# Side-chain swaps in an antibody against YmgB/AriR

An aspartate on a helix stood out at this site on the biofilm development protein YmgB/AriR from Cyanophyceae. The starting antibody Fv wrapped a light-chain loop around it, while heavy-chain loops reached toward the neighboring target surface.

Target: MRTSPNQSNLTISQIVERIVSSGKLARREHLMLTSAILSDDKISEEERYQINRVFDYLQTGRLKFVD

Starting antibody: VH: EVQLVESGGGLVQPGGSLRLSCAASGFTFSNYAMNWVRQAPGKGLEWVGQIGNKDFDYTTHYAESVKGRFTISRDDSKNSLYLQMNSLKTEDTAVYYCARDYGVGGGLLYWGQGTTVTVSS VL: DIVMTQTPLSLSVTPGQPASISCKSSQSIESSYGISYLNWVLQKPGQSPQRLIYEASRRDSGVPDRFSGSGSGTDFTLKISRVEAEDVGVYYCMQDEDGITFGQGTKLEIK

Computed backbone of the complex, before any changes:
């Protein structure tokens, strides 16, 4: 019996890609991305861009909350 | 693998009607808005219209050139997109593509192979 | 509607030489988060259109790095650093900030 144990290691870009591909954003994902950008963590310029894509897509109606 | 396959094109006289279909596979069709784009012989690409998914109440939008004559619909249980074309004019002669909206970049990343509509006497 | 204007409409290039295509929008297509919703689409002879660039400068998977997009707001450029025979076709800019509109197309030929 095997599971896929290490899914928690997804990069910000991988998470954002899944979100924008589905057009759907979970509340937990929104909080995670907000925390990443607000906590002054060292995120790259590319990671900042990817987080901003989610916020912009949400604001422009290109995705929506599912919960 | 994402696939979009258009069908239903053919020869029709001015004033006639035709219904195009687009069969989708390789993705969850119901998660995406869908578009029709056309290309007249020797001309550029022209957006025809869009239909939202269930989350957007299947709202449709149309280019002014087809408004009132064309109707876009979808059947999520059949992974299918449709274009009902009525009151056809010779200027509607084109290859018609379906294309998936939303996703990486939002824009039209995945396109079908097209189906040809010829409106002629 | 947002009008997209491409220049030039036709371009003949010696293989190995660079090419540049301009696209201008009638109004800004940049969001409040600084994302410009400008796409570049290539239609090779006899084929369906395929997207090359999204969000002004981001290459789609499988697109060679000799293709680069730049610009923001209303002025955008697609550059091909060294044109190859396989690059022949018609290039369209396309905005999806408000509806979807295409430029007129730029036909790239090898001379």

That aspartate was target D56. Numbering runs sequentially along each chain and follows no antibody scheme. All structures and binding effects here were computed, so experiments might show something different.

## Heavy-chain Y32T

This candidate's predicted grip was tighter than the starting antibody's, making it the parent, the design on which further swaps were made. The CDR-H1 tyrosine had rested on target S21 and hydrogen-bonded to its backbone. Threonine made no lasting contact, but heavy-chain V104 gained a backbone hydrogen bond with target V20, so removing the ring may have let CDR-H3 settle.

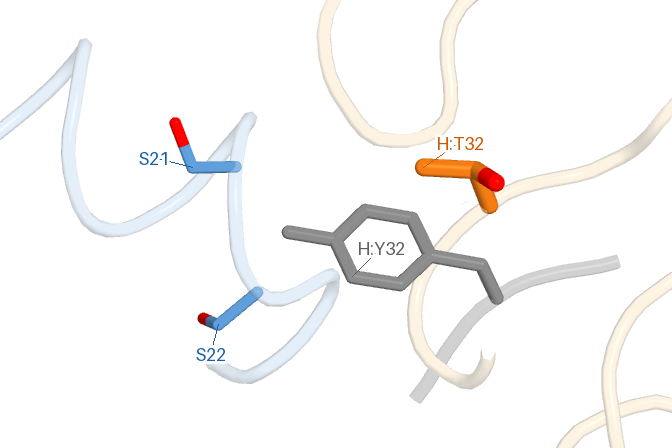
Heavy-chain Y32T beside target S21 and S22, with the old side chain gray, the new orange and target residues blue. The close-ups each come from a single predicted structure, whose polar contacts are dashed; a bond that most other predictions lack is treated as absent in the text.

## Light-chain E55D

This swap made about no difference to predicted complex formation, and the parent stayed. The shorter CDR-L2 acid kept its hydrogen bond and packing with target Y49 but lost its salt bridge to target R53, apparently at little cost in this parent.

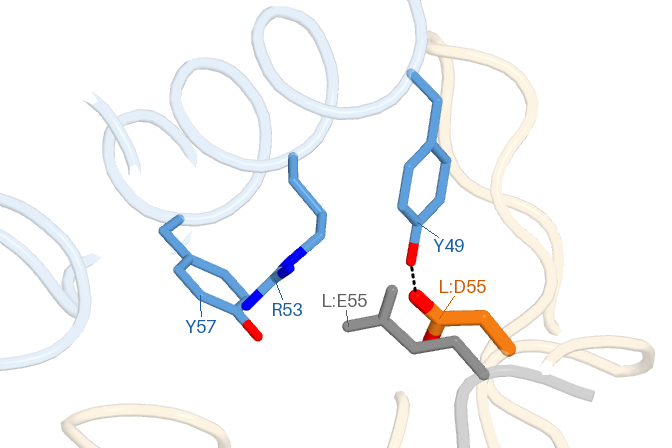
Light-chain E55D with target Y49, R53 and Y57.

## Heavy-chain D55G

The modelled complex bound far less tightly than the parent's. The CDR-H2 aspartate had paired with target K24 and lain against target K64, whereas the glycine candidate could not be placed reliably. Lost charge pairing and a floppier loop were both plausible causes.

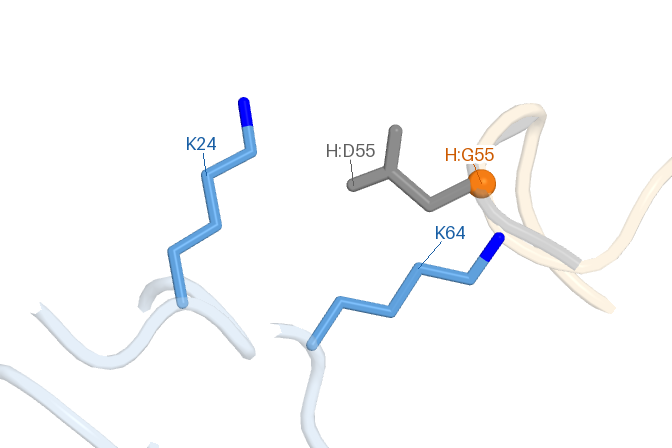
Heavy-chain D55G laid onto the parent's pose, with target K24 and K64.

## Heavy-chain V104A

Predicted affinity was gained, and this candidate became the parent. In CDR-H3, alanine kept the backbone hydrogen bond with target V20 and the packing against target Y57 and R62, and also reached target L63. Light-chain Y37 and D96 regained contacts with target R62, suggesting that the smaller side chain allowed a closer fit.

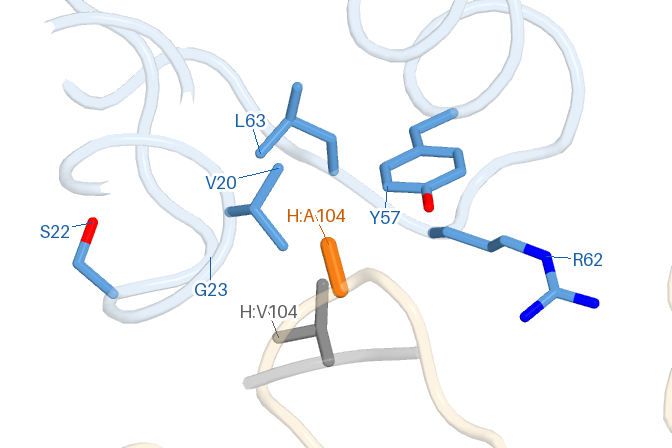
Heavy-chain V104A among target V20, Y57, R62 and L63.

## Heavy-chain A104D+G105I and light-chain I35Y

Put simply, this candidate was predicted to stick far less tightly, and it had no dependable pose. Heavy-chain A104 had nestled against target Y57, R62 and L63, with heavy-chain G105 grazing that patch, while light-chain I35 had covered target Y49, R53 and D56. Buried charge or added bulk may have spoiled the fit, but no single swap could be blamed.

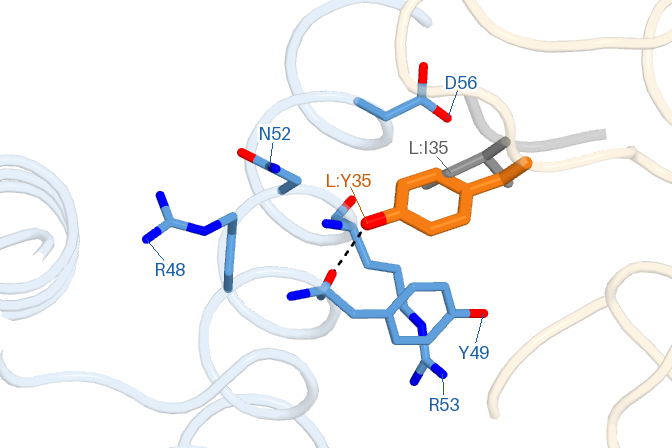
Light-chain I35Y near target Y49, N52, R53 and D56.

## Heavy-chain Y102M and light-chain I29L+E97L

Together these swaps increased predicted affinity, and all were carried into the new parent. Heavy-chain M102 only brushed target S21, giving up tyrosine's packing and its hydrogen bond to target E17. Light-chain position 29 made no steady contact before or after, while light-chain L97 in CDR-L3 turned a glancing contact with target R62 into a backbone hydrogen bond. CDR-L1 also gained hydrogen bonds to target D56 and T60. Better light-chain seating may have outweighed the losses, though no swap was tested alone.

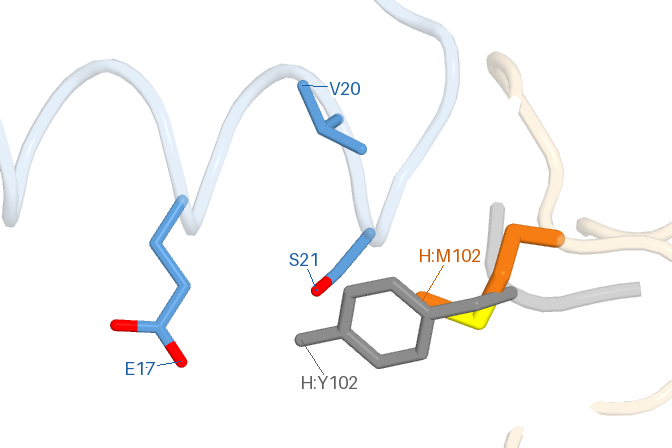
Heavy-chain Y102M with target E17, V20 and S21.

## Heavy-chain N31T and light-chain S32Y+D96E

The computed grip was about as tight as before, so the parent stayed. Heavy-chain T31 lost only faint contacts with target S22 and K24. Light-chain Y32 traded a hydrogen bond to target Q59 for packing, and light-chain E96 preserved both the negative charge and the backbone bond to target R62.

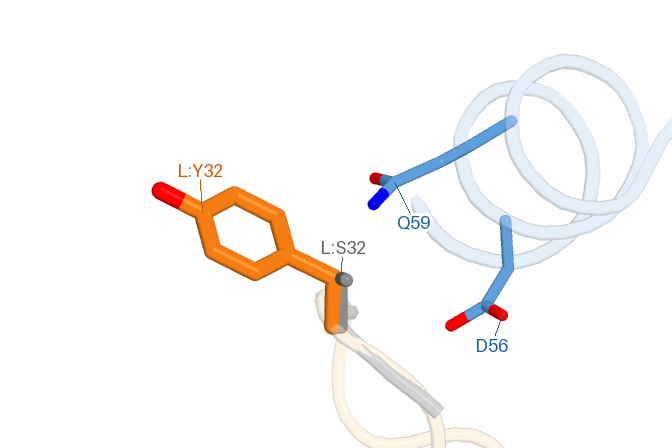
Light-chain S32Y beside target D56 and Q59.

## Light-chain Y37K

The predicted consequence for complex formation was a large loss. This CDR-L1 tyrosine had hydrogen-bonded to target D56 and T60 while packing against target D56, Y57 and R62. Lysine formed a salt bridge with target D56 but brought positive charge close to target R62. The new ion pair probably could not offset that repulsion and the missing ring.

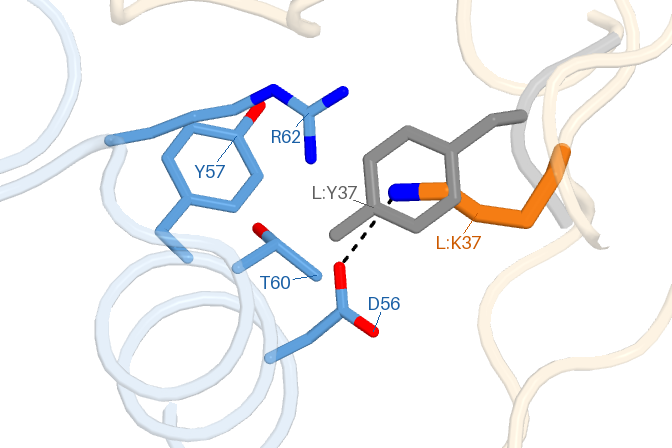
Light-chain Y37K among target D56, Y57, T60 and R62.

## Light-chain R58N

This complex was expected to bind far less tightly than the parent's. The CDR-L2 arginine had lain along target Y49 and formed a salt bridge with target E46. Asparagine, short and neutral, offered only a hydrogen bond to target Y49, apparently a poor exchange.

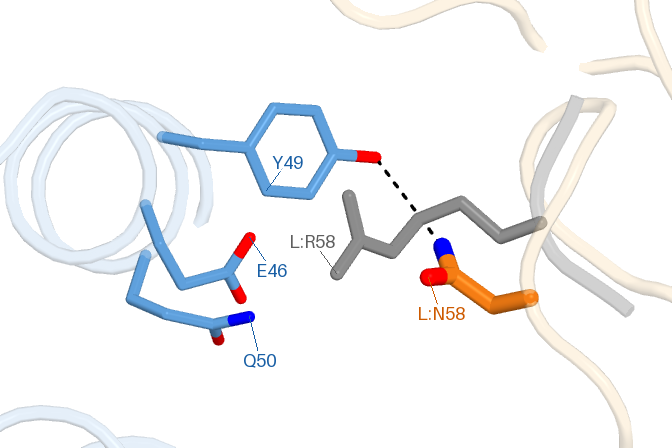
Light-chain R58N with target E46, Y49 and Q50.

## Light-chain D96Q

Much predicted affinity was lost through this swap. The backbone hydrogen bond to target R62 faded to a slight touch, and CDR-L1 lost its backbone bonds to target D56. Since glutamate had been tolerated here alongside other swaps, negative charge may have helped hold the loop near the target's arginine.

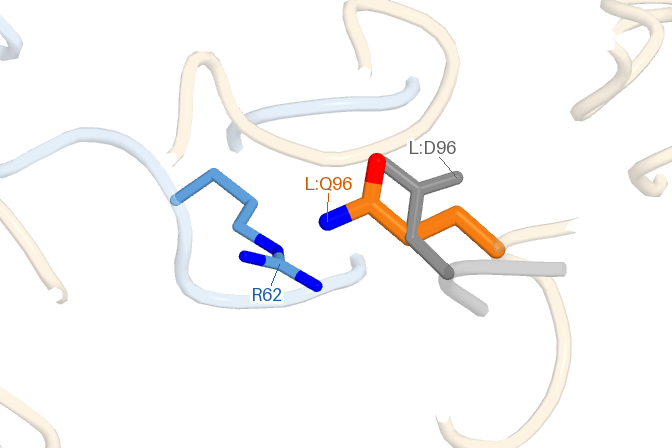
Light-chain D96Q beside target R62.

## Light-chain R58F

This swap made the modelled antibody stick less tightly. Phenylalanine retained the packing on target Y49 but could not pair with target E46. The loss was smaller than with asparagine, suggesting that arginine's packing and charge both contributed.

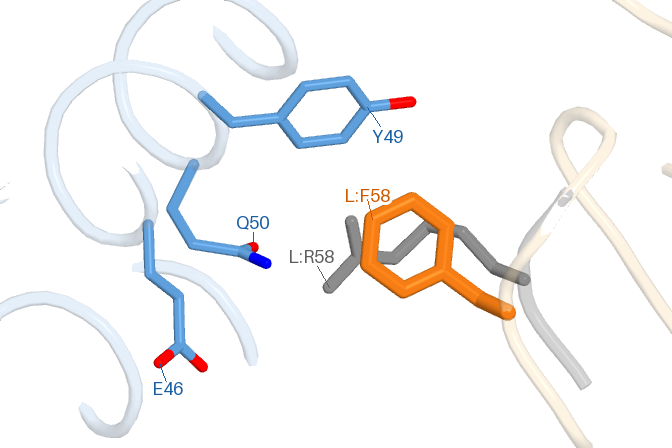
Light-chain R58F with target E46, Y49 and Q50.

## Light-chain S31Q+Y37S+R58K

These swaps sharply decreased predicted affinity and left no trustworthy pose. Light-chain S31 and Y37 had both hydrogen-bonded to target D56, and light-chain R58 had paired with target E46. Lysine conserved the charge, whereas serine discarded the tyrosine ring, but the individual effects could not be separated.

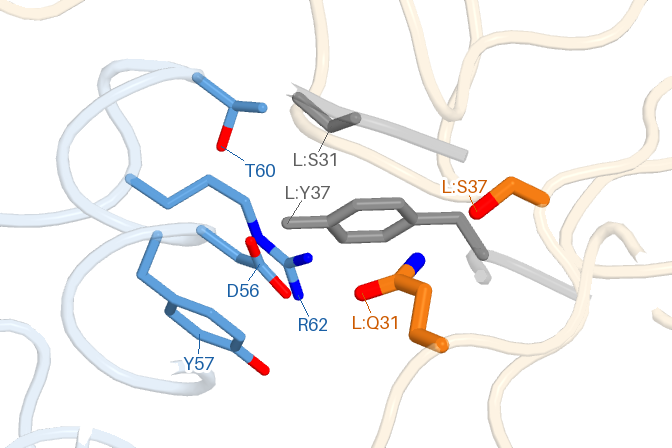
Light-chain S31Q+Y37S with target D56, Y57, T60 and R62.

## Heavy-chain F56Y and light-chain Y33H+Y37I

The predicted grip was far looser, and the antibody's placement was uncertain. Heavy-chain F56 had rested on target G61 and K64, light-chain Y33 on target N52, F55 and D56, and light-chain Y37 on target D56, Y57 and R62. Reshaping these aromatic contacts together may have disturbed packing across both chains.

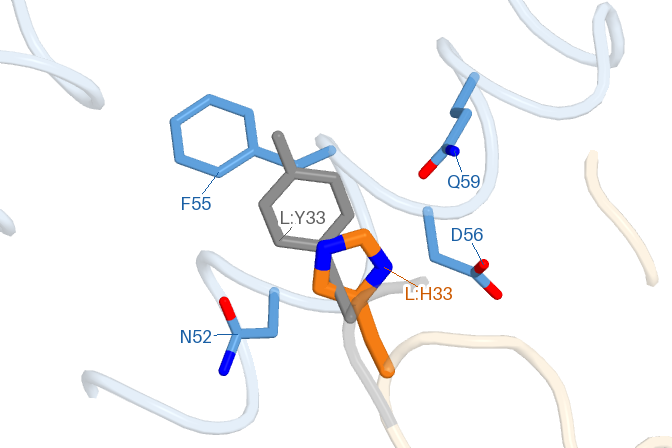
Light-chain Y33H near target N52, F55, D56 and Q59.

## Light-chain E55D in the later parent

This time the swap brought a large predicted loss in complex formation. Glutamate had hydrogen-bonded to target Y49 and Y57 and paired with target R53, while aspartate reached only target Y49. The earlier parent had lacked the bond to target Y57, so this one perhaps had more to lose. A swap's effect can depend on the surrounding sequence.

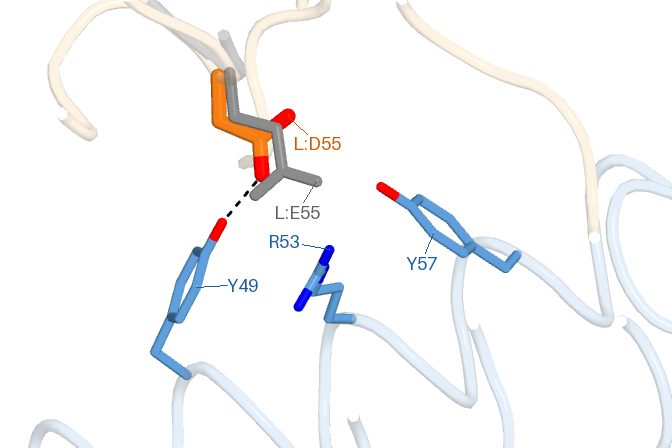
Light-chain E55D beside target Y49, R53 and Y57.

## Heavy-chain F56W and light-chain S32K+Y33A

The computed complex held together far less tightly than the parent's. Heavy-chain W56 still met target G61 but no longer target K64. Light-chain K32 lost the hydrogen bond to target Q59, and light-chain A33 gave up target N52 and F55. Thinner coverage of the helix may have contributed, though no swap was isolated.

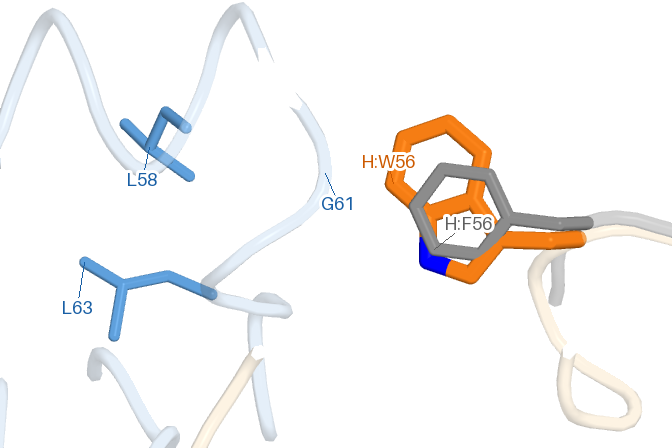
Heavy-chain F56W with target L58, G61 and L63, the parent laid onto the new pose.

## Heavy-chain F56P+G103R and light-chain Y37V

Predicted affinity fell steeply, and no convincing pose emerged. Heavy-chain F56P removed the ring against target G61 and K64, and light-chain Y37V removed the one beside target D56. Heavy-chain G103R put a bulky cation where glycine had skimmed target V20, S21 and R62. Any of these could have hurt.

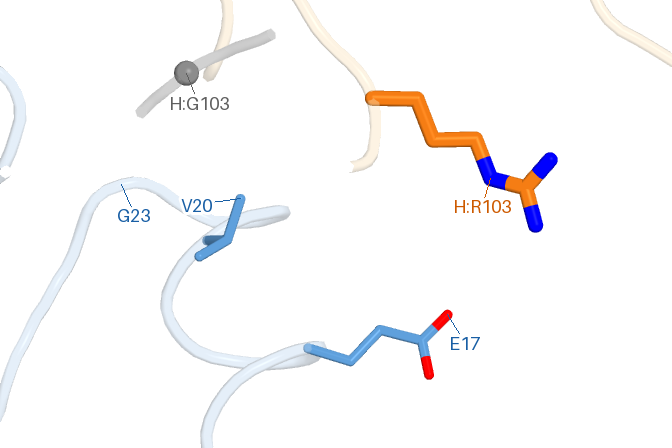
Heavy-chain G103R laid onto the parent's pose, with target E17, V20 and G23.

## Heavy-chain F56I

Put simply, the antibody was predicted to stick far less tightly. Isoleucine made no steady contact where phenylalanine had covered target G61 and K64, and a new salt bridge from heavy-chain D55 to target K64 did not compensate. A flat ring probably suited this target loop better than a branched side chain.

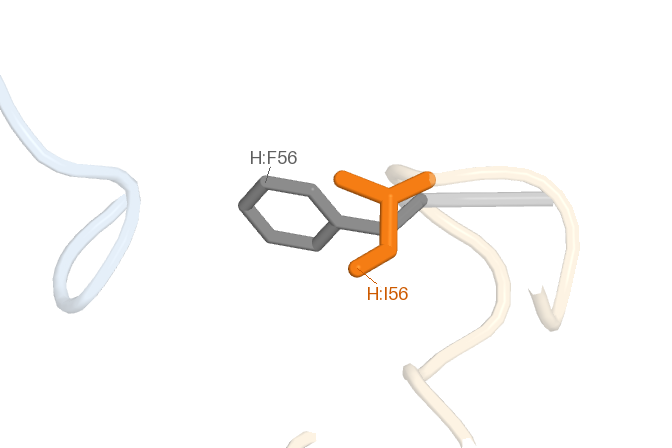
Heavy-chain F56I, with the parent laid onto the new pose.

## The overall best and what the target favored

The best candidate carried heavy-chain Y32T+Y102M+V104A and light-chain I29L+E97L. Its predicted binding was far better than the starting antibody's, and its interface was modelled with moderate confidence.

Final antibody: VH: EVQLVESGGGLVQPGGSLRLSCAASGFTFSNTAMNWVRQAPGKGLEWVGQIGNKDFDYTTHYAESVKGRFTISRDDSKNSLYLQMNSLKTEDTAVYYCARDMGAGGGLLYWGQGTTVTVSS VL: DIVMTQTPLSLSVTPGQPASISCKSSQSLESSYGISYLNWVLQKPGQSPQRLIYEASRRDSGVPDRFSGSGSGTDFTLKISRVEAEDVGVYYCMQDLDGITFGQGTKLEIK

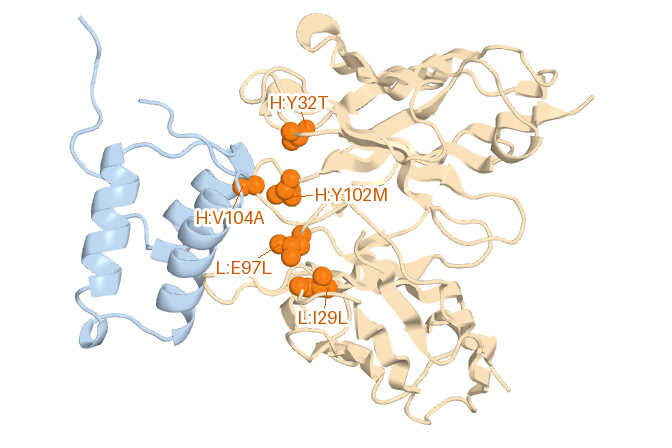
The final complex, with the target pale blue, the antibody pale orange and side chains differing from the start as orange spheres.

On the light chain, the predictions favored tyrosines at 33 and 37 around target D56, a glutamate at 55 long enough to reach target R53 and Y57, an arginine at 58 spanning target E46 and Y49, and an acid at 96 near target R62. On the heavy chain, they favored aspartate at 55 opposite target K24, phenylalanine at 56 against target G61 and K64, and smaller side chains at 32 and 104, namely threonine and alanine. They argued against stripping out the favored rings, neutralizing the salt bridges, or bringing positive charge close to target R62.